The target is a TIGR04076 family protein from Clostridia.

Target sequence: MARVIAEITEVRGSGQCSAGHRVGERFVFTQEKTPALCPWALGALLAPAAVLLNGGRFYWAEGDEPTLWACPDPDITVVFRLYREEE

Starting nanobody, numbered sequentially along the chain: QVQLQESGGGVVGPGGSLRLACAFSGRTFSSYVMAWFRQTPGEERDFVAAINKDGSSTSYGDFVEGRFTITRDNAKNTVNLQMNFLKPEDTADYYCAASIPVATFALKRYWGQGTQVTVSS

Backbone model:
């Protein structure tokens, strides 16, 4: 079954994300379940994860390259790399 | 077209220092968040440092432990990484990266070719 991996690659800003998210953490989206993310990050990632789970692509991405998505926190911005993974 | 060119890599002994530079060519450098990543063979690229558009905010990977400083000069379209107290585990290819919003919540990222840093014991 296909799944979408969201990996934290970068945290911008001076300090820590209030949800405790750190570079290197990985989160898994499936057709049935969302991962345990803070609500703001989940809101930013849900649509792109759904697109990737259903085999979609983004016009700015070349081929199947991972795409980058940022949570909306203006002070401590967490950047995620999203990609589809086949079982 | 955004292009990034790293320089300043080399071989240094433990405890030594290096200053990496990244030259940006393209439109509107001041609109990009700049970053450094590093990579050892067989590993994914690991976050080193980031600096926001006007240079007022910086962030670092945990392993940096206060040893590196990222700076930018928007008049010269450059970003630098001052690396002090280098350790053998800092040996890697270092990549400059530039990112800019491309859609709601989405970023486009551009990469340089990398510059090798070797810390030999």
């Amino acid at each position: 079954m296909a799944r979408v991996i969201a990996e934290i690659t970068e945290v911008r800003g001076s300090g820590q994300c209030s949800a405790g998210h750190r570079v290197g953490e990985r989160f898994v989206f499936t057709q049935e379940k969302t991962p345990a993310l803070c609500p703001w990050a989940l809101g930013a990632l849900l649509a792109p994860a759904a697109v990737l789970l259903n085999g979609g692509r983004f016009y700015w991405a070349e081929g199947d390259e991972p795409t980058l998505w940022a949570c909306p926190d203006p002070d401590i911005t967490v950047v995620f790399r999203l990609y589809r993974e086949e079982e | 077209q955004v292009q990034l060119q790293e320089s300043g890599g080399g071989v240094v002994g433990p405890g030594g220092s290096l200053r990496l530079a990244c030259a940006f060519s393209g439109r509107t450098f001041s609109s990009y968040v700049m970053a450094w990543f590093r990579q050892t063979p067989g590993e994914e690229r690991d976050f080193v440092a980031a600096i926001n558009k006007d240079g007022s905010s910086t962030s670092y990977g945990d392993f940096v432990e206060g040893r590196f400083t990222i700076t930018r000069d928007n008049a010269k379209n450059t970003v630098n990484l001052q690396m002090n107290f280098l350790k053998p585990e800092d040996t890697a290819d270092y990549y400059c990266a530039a990112s800019i919003p491309v859609a709601t919540f989405a970023l486009k990222r551009y990469w340089g070719q990398g510059t090798q840093v070797t810390v030999s014991s």

All structures and binding changes here are computed, and none has been measured.

Q: Is the V33E/S59R mutant predicted to bind more strongly than the starting nanobody?

A: No, it appears far weaker and cannot be placed reliably on the target. In the starting design, V33 in CDR1 and S59 in CDR2 both rest against target R12, and S59 hydrogen-bonds to the backbone of target V11. Larger, charged side chains may not fit there, though either mutation could be responsible.

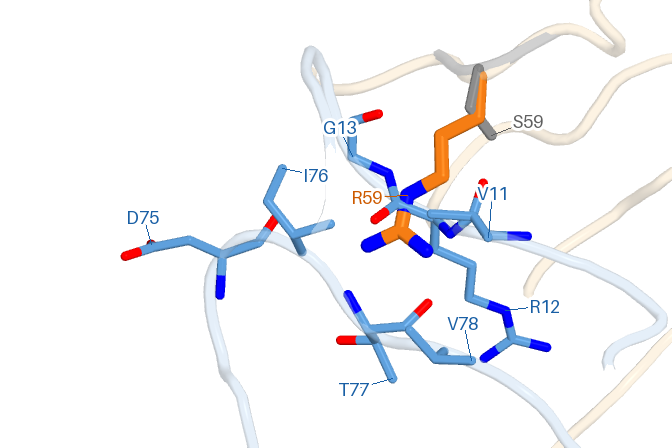
S59R overlaid on the earlier pose near target V11, R12 and G13, with the old side chain gray, the new one orange and target residues blue. Each close-up shows one of several predicted models, with close polar atoms joined by dashes; some don't hold up in repeat predictions, and the text doesn't count them.

Q: Is A50T/F105N predicted to be worse at binding than the starting nanobody?

A: No, it's better, and becomes the parent for the next mutant. In CDR2, A50 only grazes target E10, whereas T50 hydrogen-bonds to it and fits against both E10 and R12. In CDR3, N105 gives up the phenylalanine's packing on target A44 and P72, but keeps the backbone pairing with target A70 and adds a side-chain hydrogen bond to that backbone. Either new polar contact could contribute.

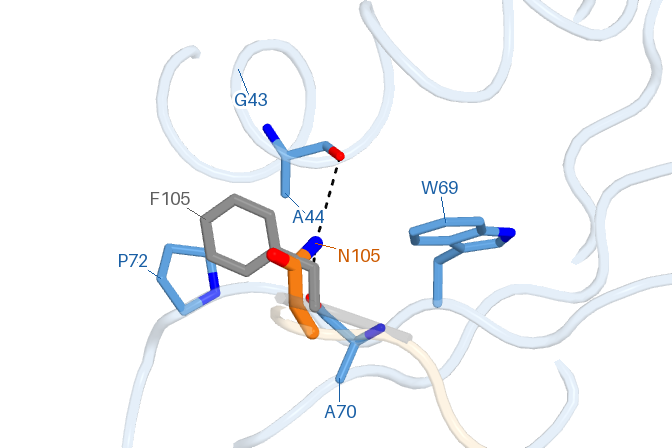
F105N beside target A44, A70 and P72.

Q: Would dropping S59G from the panel mean missing a better predicted binder?

A: No, it binds about the same in the model, so the parent stays. Glycine loses serine's contacts with target R12 and the V11 backbone, and merely brushes V11 and G13. Meanwhile, binder T58 gains a backbone hydrogen bond with target S14, and binder N105 meets target W69. These gains may offset the loss.

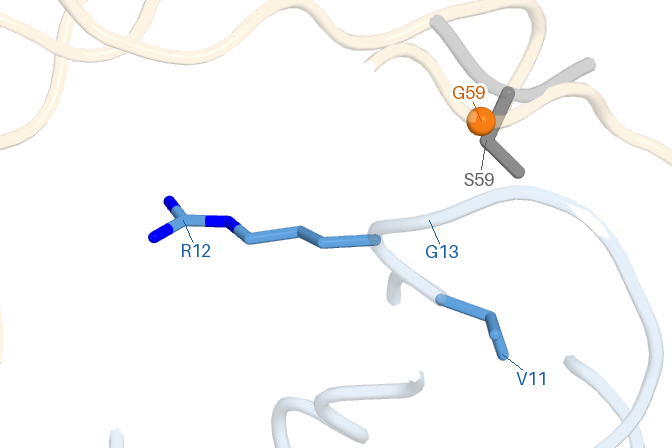
S59G beside target V11, R12 and G13.

Q: Is I100E predicted to bind the target more strongly?

A: Yes, it appears stronger, and is carried forward. Neither isoleucine nor glutamate at this CDR3 position makes steady contact with the target, and binder K108 even loses a salt bridge with target E65. The contacts don't explain the gain.

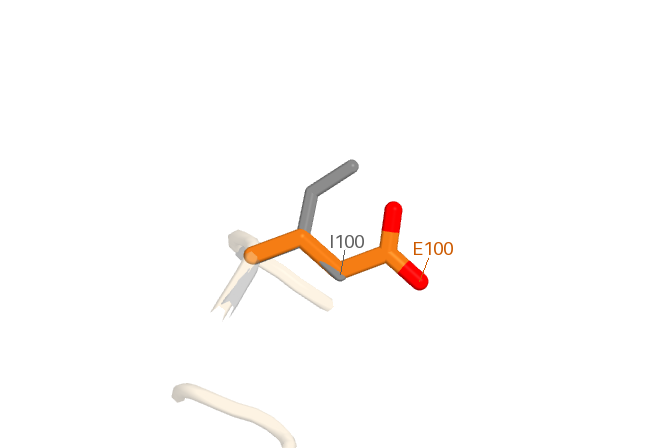
I100E, with no target residue close enough to draw.

Q: Is S59D/A103V predicted to bind worse than the parent?

A: Yes, far worse, with no dependable binding pose. The parent's S59 sits against target V11 and R12, while its A103 in CDR3 lies on target W60. A charge at the first site or a branched side chain at the second might disturb a close fit.

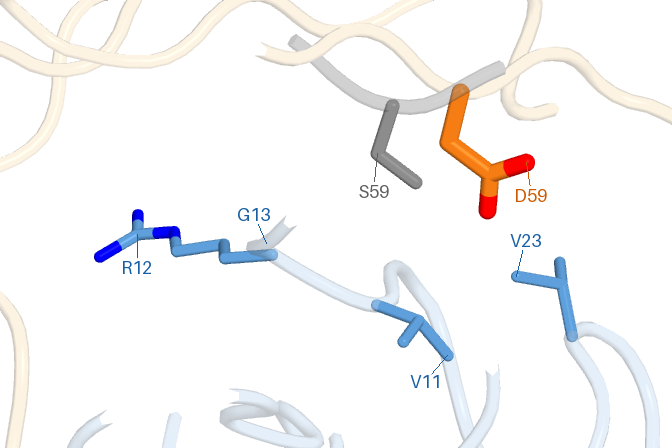
S59D near target V11, R12 and G13.

Q: If we skip T50D, do we miss a better predicted binder?

A: No, computed binding falls sharply. Aspartate still touches target E10, but replaces threonine's hydrogen bond with a negative charge next to another negative charge. Packing on target R12 disappears too. Repulsion from E10 probably outweighs any attraction to that arginine.

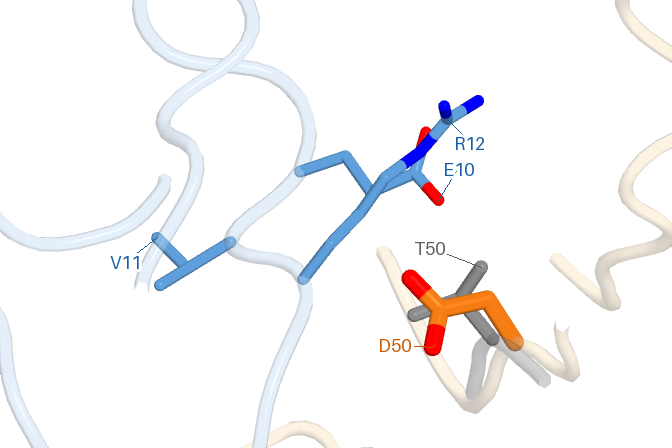
T50D beside target E10, V11 and R12.

Q: Is S57G/R109P predicted to bind more strongly?

A: No, it appears much weaker, and its position on the target is uncertain. S57 in CDR2 only skims target G13 and S14. R109 in CDR3 does more, forming a salt bridge with target E10, hydrogen-bonding to T9 and leaning on L68. Proline lacks that charge and reach, making it the likelier cause, although the mutations are not tested apart.

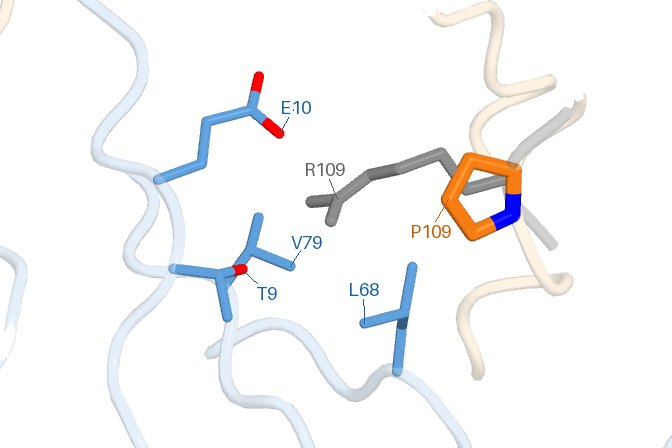
R109P overlaid on the earlier pose near target T9, E10 and L68.

Q: Is A106V/L107F a worse binder than the parent in the model?

A: Yes, by a wide margin, and no convincing complex emerges. In the parent's CDR3, A106 nestles against target W60 and W69, while L107 pairs its backbone with target L68 and contacts L68 and V79. Both replacements are hydrophobic but bulkier, so crowding is a plausible explanation.

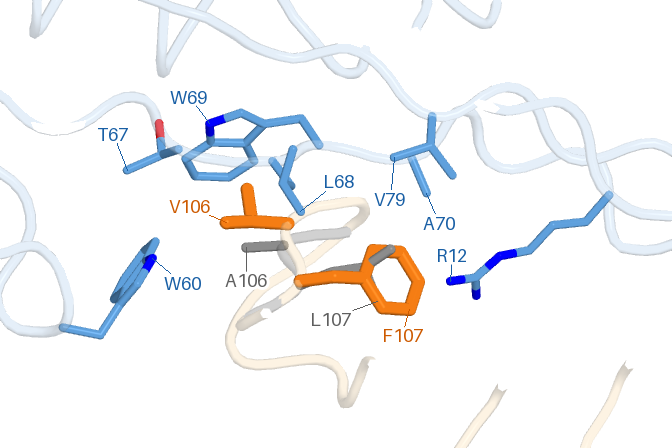
A106V and L107F overlaid on the earlier pose near target W60, L68, W69 and V79.

Q: Would leaving out T50R cost us a better predicted binder?

A: No, predicted binding is far poorer, and the model finds no reliable pose. Arginine could in principle pair with target E10, threonine's hydrogen-bond partner. But it is much longer, and target R12 is right there too, so both bulk and charge may work against it.

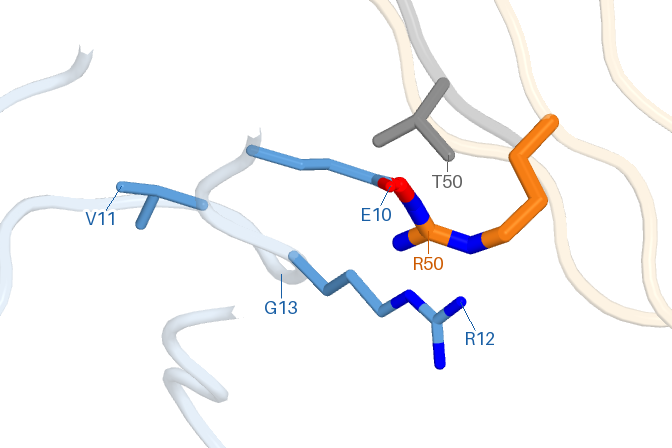
T50R near target E10 and R12.

Q: Is T50A/R109E predicted to bind more strongly?

A: No, it appears far weaker. A50 loses the hydrogen bond to target E10 and hardly reaches E10 or R12. E109 still rests on target L68, but loses the hydrogen bond to T9 and trades the salt bridge with E10 for a like-charge encounter. Binder D62 also loses its salt bridge with target R22. Both mutations remove a partner of E10, which suggests that this glutamate is an important anchor.

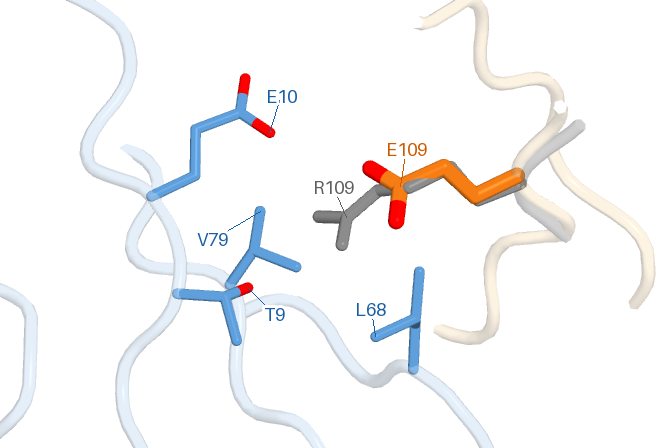
R109E beside target T9, E10 and L68.

Q: Is T50E predicted to bind worse than the parent?

A: Yes, much worse, and it has no well-defined pose. Glutamate brings extra length and a negative charge to the spot where threonine hydrogen-bonds with target E10. As with aspartate, repulsion is a likely factor.

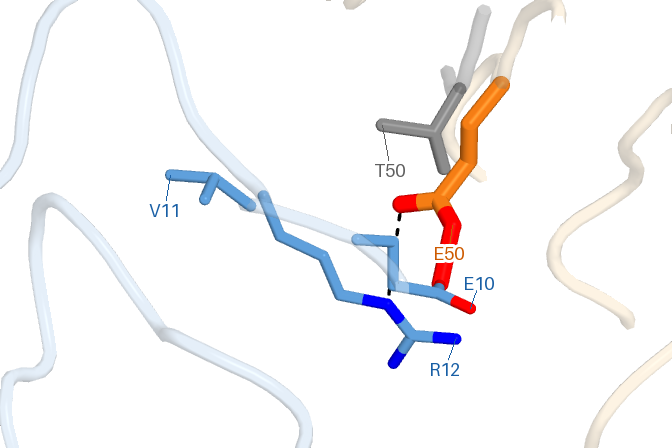
T50E near target E10, V11 and R12.

Q: Would dropping S59G/T104I mean missing a better predicted binder?

A: Yes, it binds better in the model and becomes the parent. G59 again gives up serine's contacts with target V11 and R12, while binder T58 gains the backbone bond to target S14. In CDR3, position 104 only brushes target W69, as either threonine or isoleucine. Binder N105 now meets target A44, but binder R109 loses its bond to target T9 and sits near the like-charged R12.

S59G alone made little difference in an earlier parent, which hints at a role for I104 or the combination. The contacts offer no clear explanation.

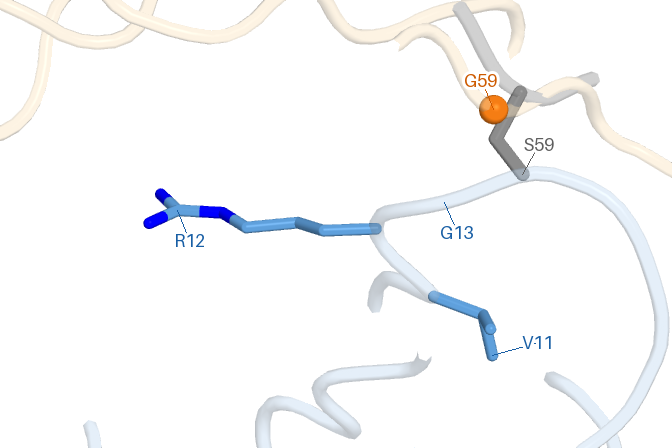
S59G beside target V11, R12 and G13.

Q: Is A35L/L107I predicted to bind more strongly?

A: No, it appears much weaker. I107 keeps the backbone pairing with target L68 and the contact with V79, and packs against L68 as well. In CDR1, L35 presses on target E10, which alanine scarcely reached, and binder T50 loses both its hydrogen bond and its packing there. Binder T58 gains a backbone bond with target G13. Leucine may be displacing T50 from E10, though I107 cannot be cleared.

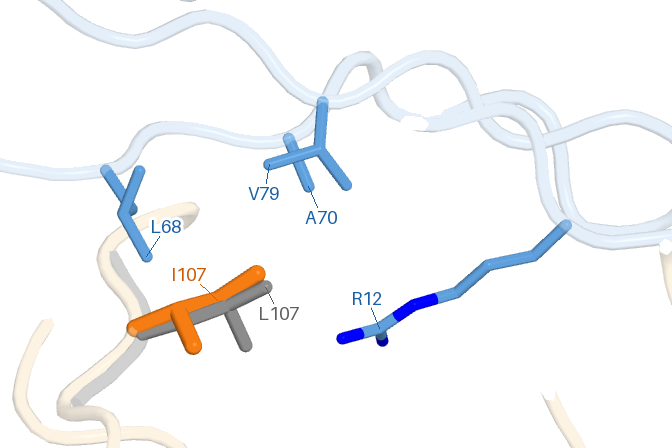
L107I beside target L68, A70 and V79.

Q: Is A103R/R109L predicted to bind worse than the parent?

A: Yes, far worse, with no trustworthy placement on the target. A long, charged residue replaces the alanine lying on target W60. Leucine at 109 might suit target L68, but cannot keep the salt bridge with E10. Either change could be costly.

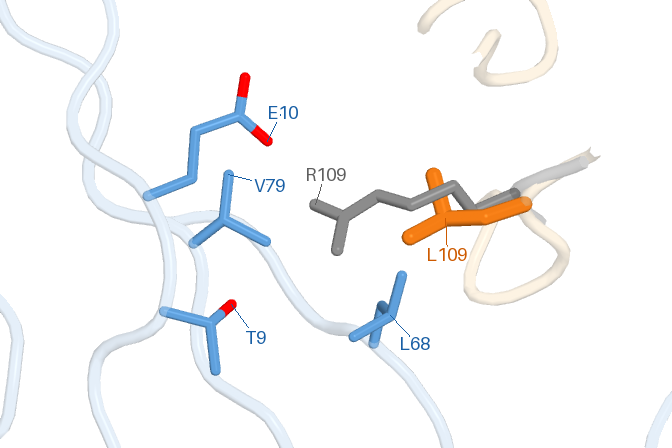
R109L overlaid on the earlier pose near target E10, L68 and V79.

Q: If we skip S99T, do we miss a better predicted binder?

A: Yes, computed binding improves, and this is the new parent. Threonine keeps the hydrogen bond that this CDR3 serine makes to target R12, and binder R109 is no longer close to that arginine. The added methyl group may settle the loop in a way that eases repulsion.

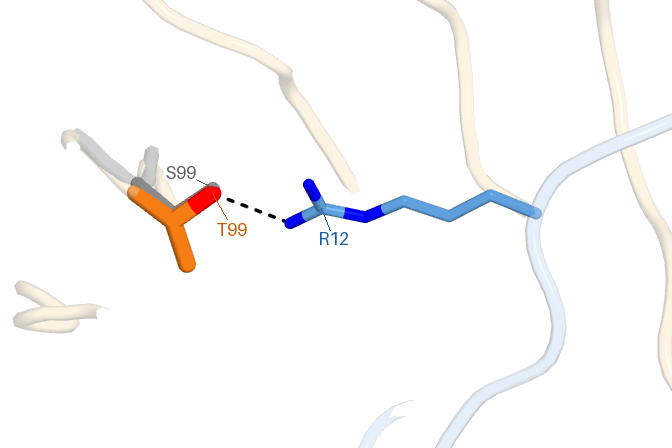
S99T beside target R12.

Q: Is N105K/R109K predicted to bind more strongly?

A: No, it appears far weaker, and the model cannot settle on a pose. The parent's N105 touches target A44 and hydrogen-bonds to the A70 backbone, an arrangement a long, charged lysine may not reproduce. K109 keeps the positive charge, but may miss arginine's geometry against target E10 and L68. Their effects cannot be separated.

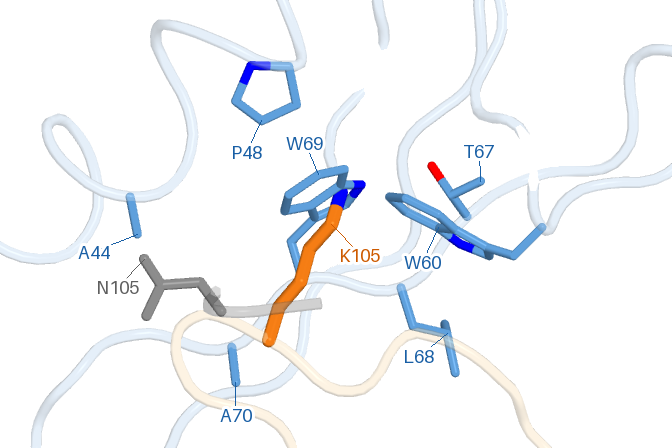
N105K overlaid on the earlier pose near target A44, W69 and A70.

Q: Is T58S/G59D predicted to bind worse than the parent?

A: Yes, much worse. S58 loses threonine's backbone hydrogen bond with target S14, while D59, like glycine, only skims target V11 and G13. Binder R109 regains its bond to target T9, evidently without compensating. A shift in this stretch of CDR2 may be the problem, and either mutation could cause it.

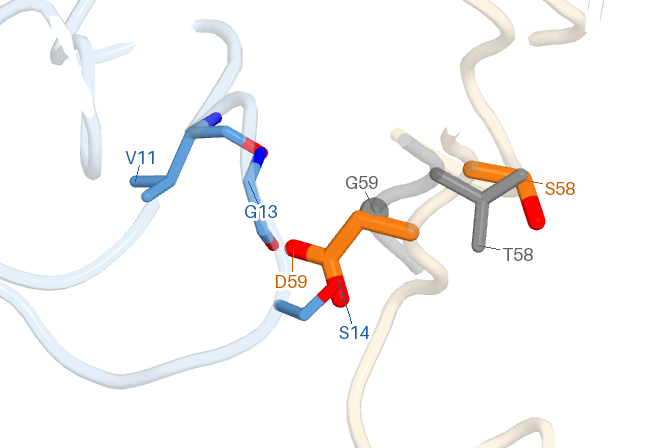
T58S and G59D beside target V11, G13 and S14.

Q: Would leaving out T50W cost us a better predicted binder?

A: No, predicted binding drops steeply, and no credible pose is found. Threonine fits closely against target E10 and R12, where tryptophan's large ring system probably has no room. Size alone may be enough to spoil this site.

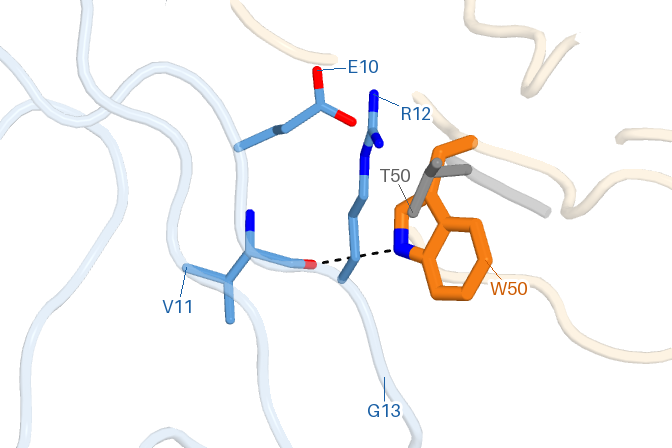
T50W near target E10, R12 and G13.

Q: Is T50R/N105L predicted to bind more strongly?

A: No, it appears far weaker, again without a reliable pose. R50 replaces the threonine bonded to target E10, and L105 cannot make asparagine's side-chain bond to the target A70 backbone. T50R was already very damaging alone in an earlier parent, so this says little about leucine.

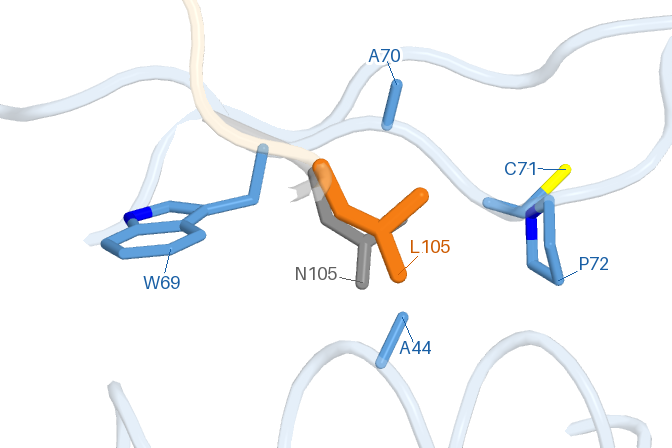
N105L near target A44, A70 and P72.

The best design carries A50T, S59G, S99T, I100E, T104I and F105N. It is predicted to bind far better than the starting nanobody, with a confidently modelled interface.

Final sequence: QVQLQESGGGVVGPGGSLRLACAFSGRTFSSYVMAWFRQTPGEERDFVATINKDGSSTGYGDFVEGRFTITRDNAKNTVNLQMNFLKPEDTADYYCAATEPVAINALKRYWGQGTQVTVSS

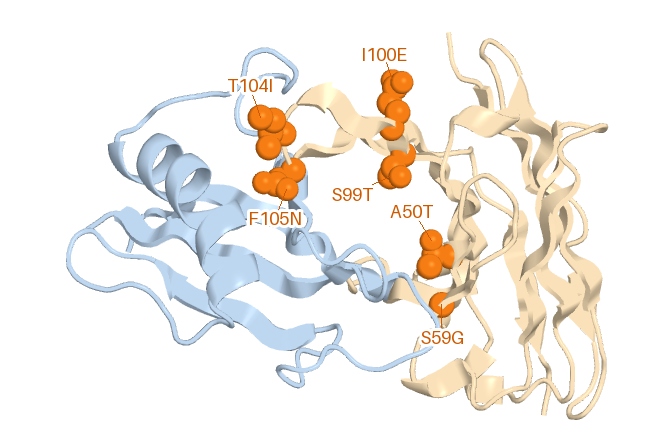
The final complex, with the target pale blue, the binder pale orange and side chains that differ from the start shown as orange spheres.

The predictions favor a close, polar fit around target E10 and R12. Binder position 50 does best with threonine, small, neutral and able to hydrogen-bond to E10, while acidic or bulky residues fare badly. Threonine at 99 bonds to target R12, with binder V33 packed alongside. Arginine at 109 supplies the salt bridge to target E10, and every mutant replacing it does far worse, though always with a second mutation present.

In CDR3, the modelled interface pairs the backbones of N105 and L107 with target A70 and L68. Compact hydrophobic side chains at binder 102, 103 and 106 cover target W60, and L107 reaches target V79. Binder E100 and I104 arrive with predicted gains that remain unexplained. In CDR2, serine or glycine suits 59, with glycine accompanying the backbone bond from T58 to target S14. The framework contributes F47 against target E10 and V23, plus salt bridges from E44 and D62 to target R81 and R22.

Above all, the predictions favor keeping negative charge and extra bulk away from target E10. More tentatively, since the evidence comes from paired mutations, they argue against charge at binder 59 and larger side chains at 35, 103, 106 and 107.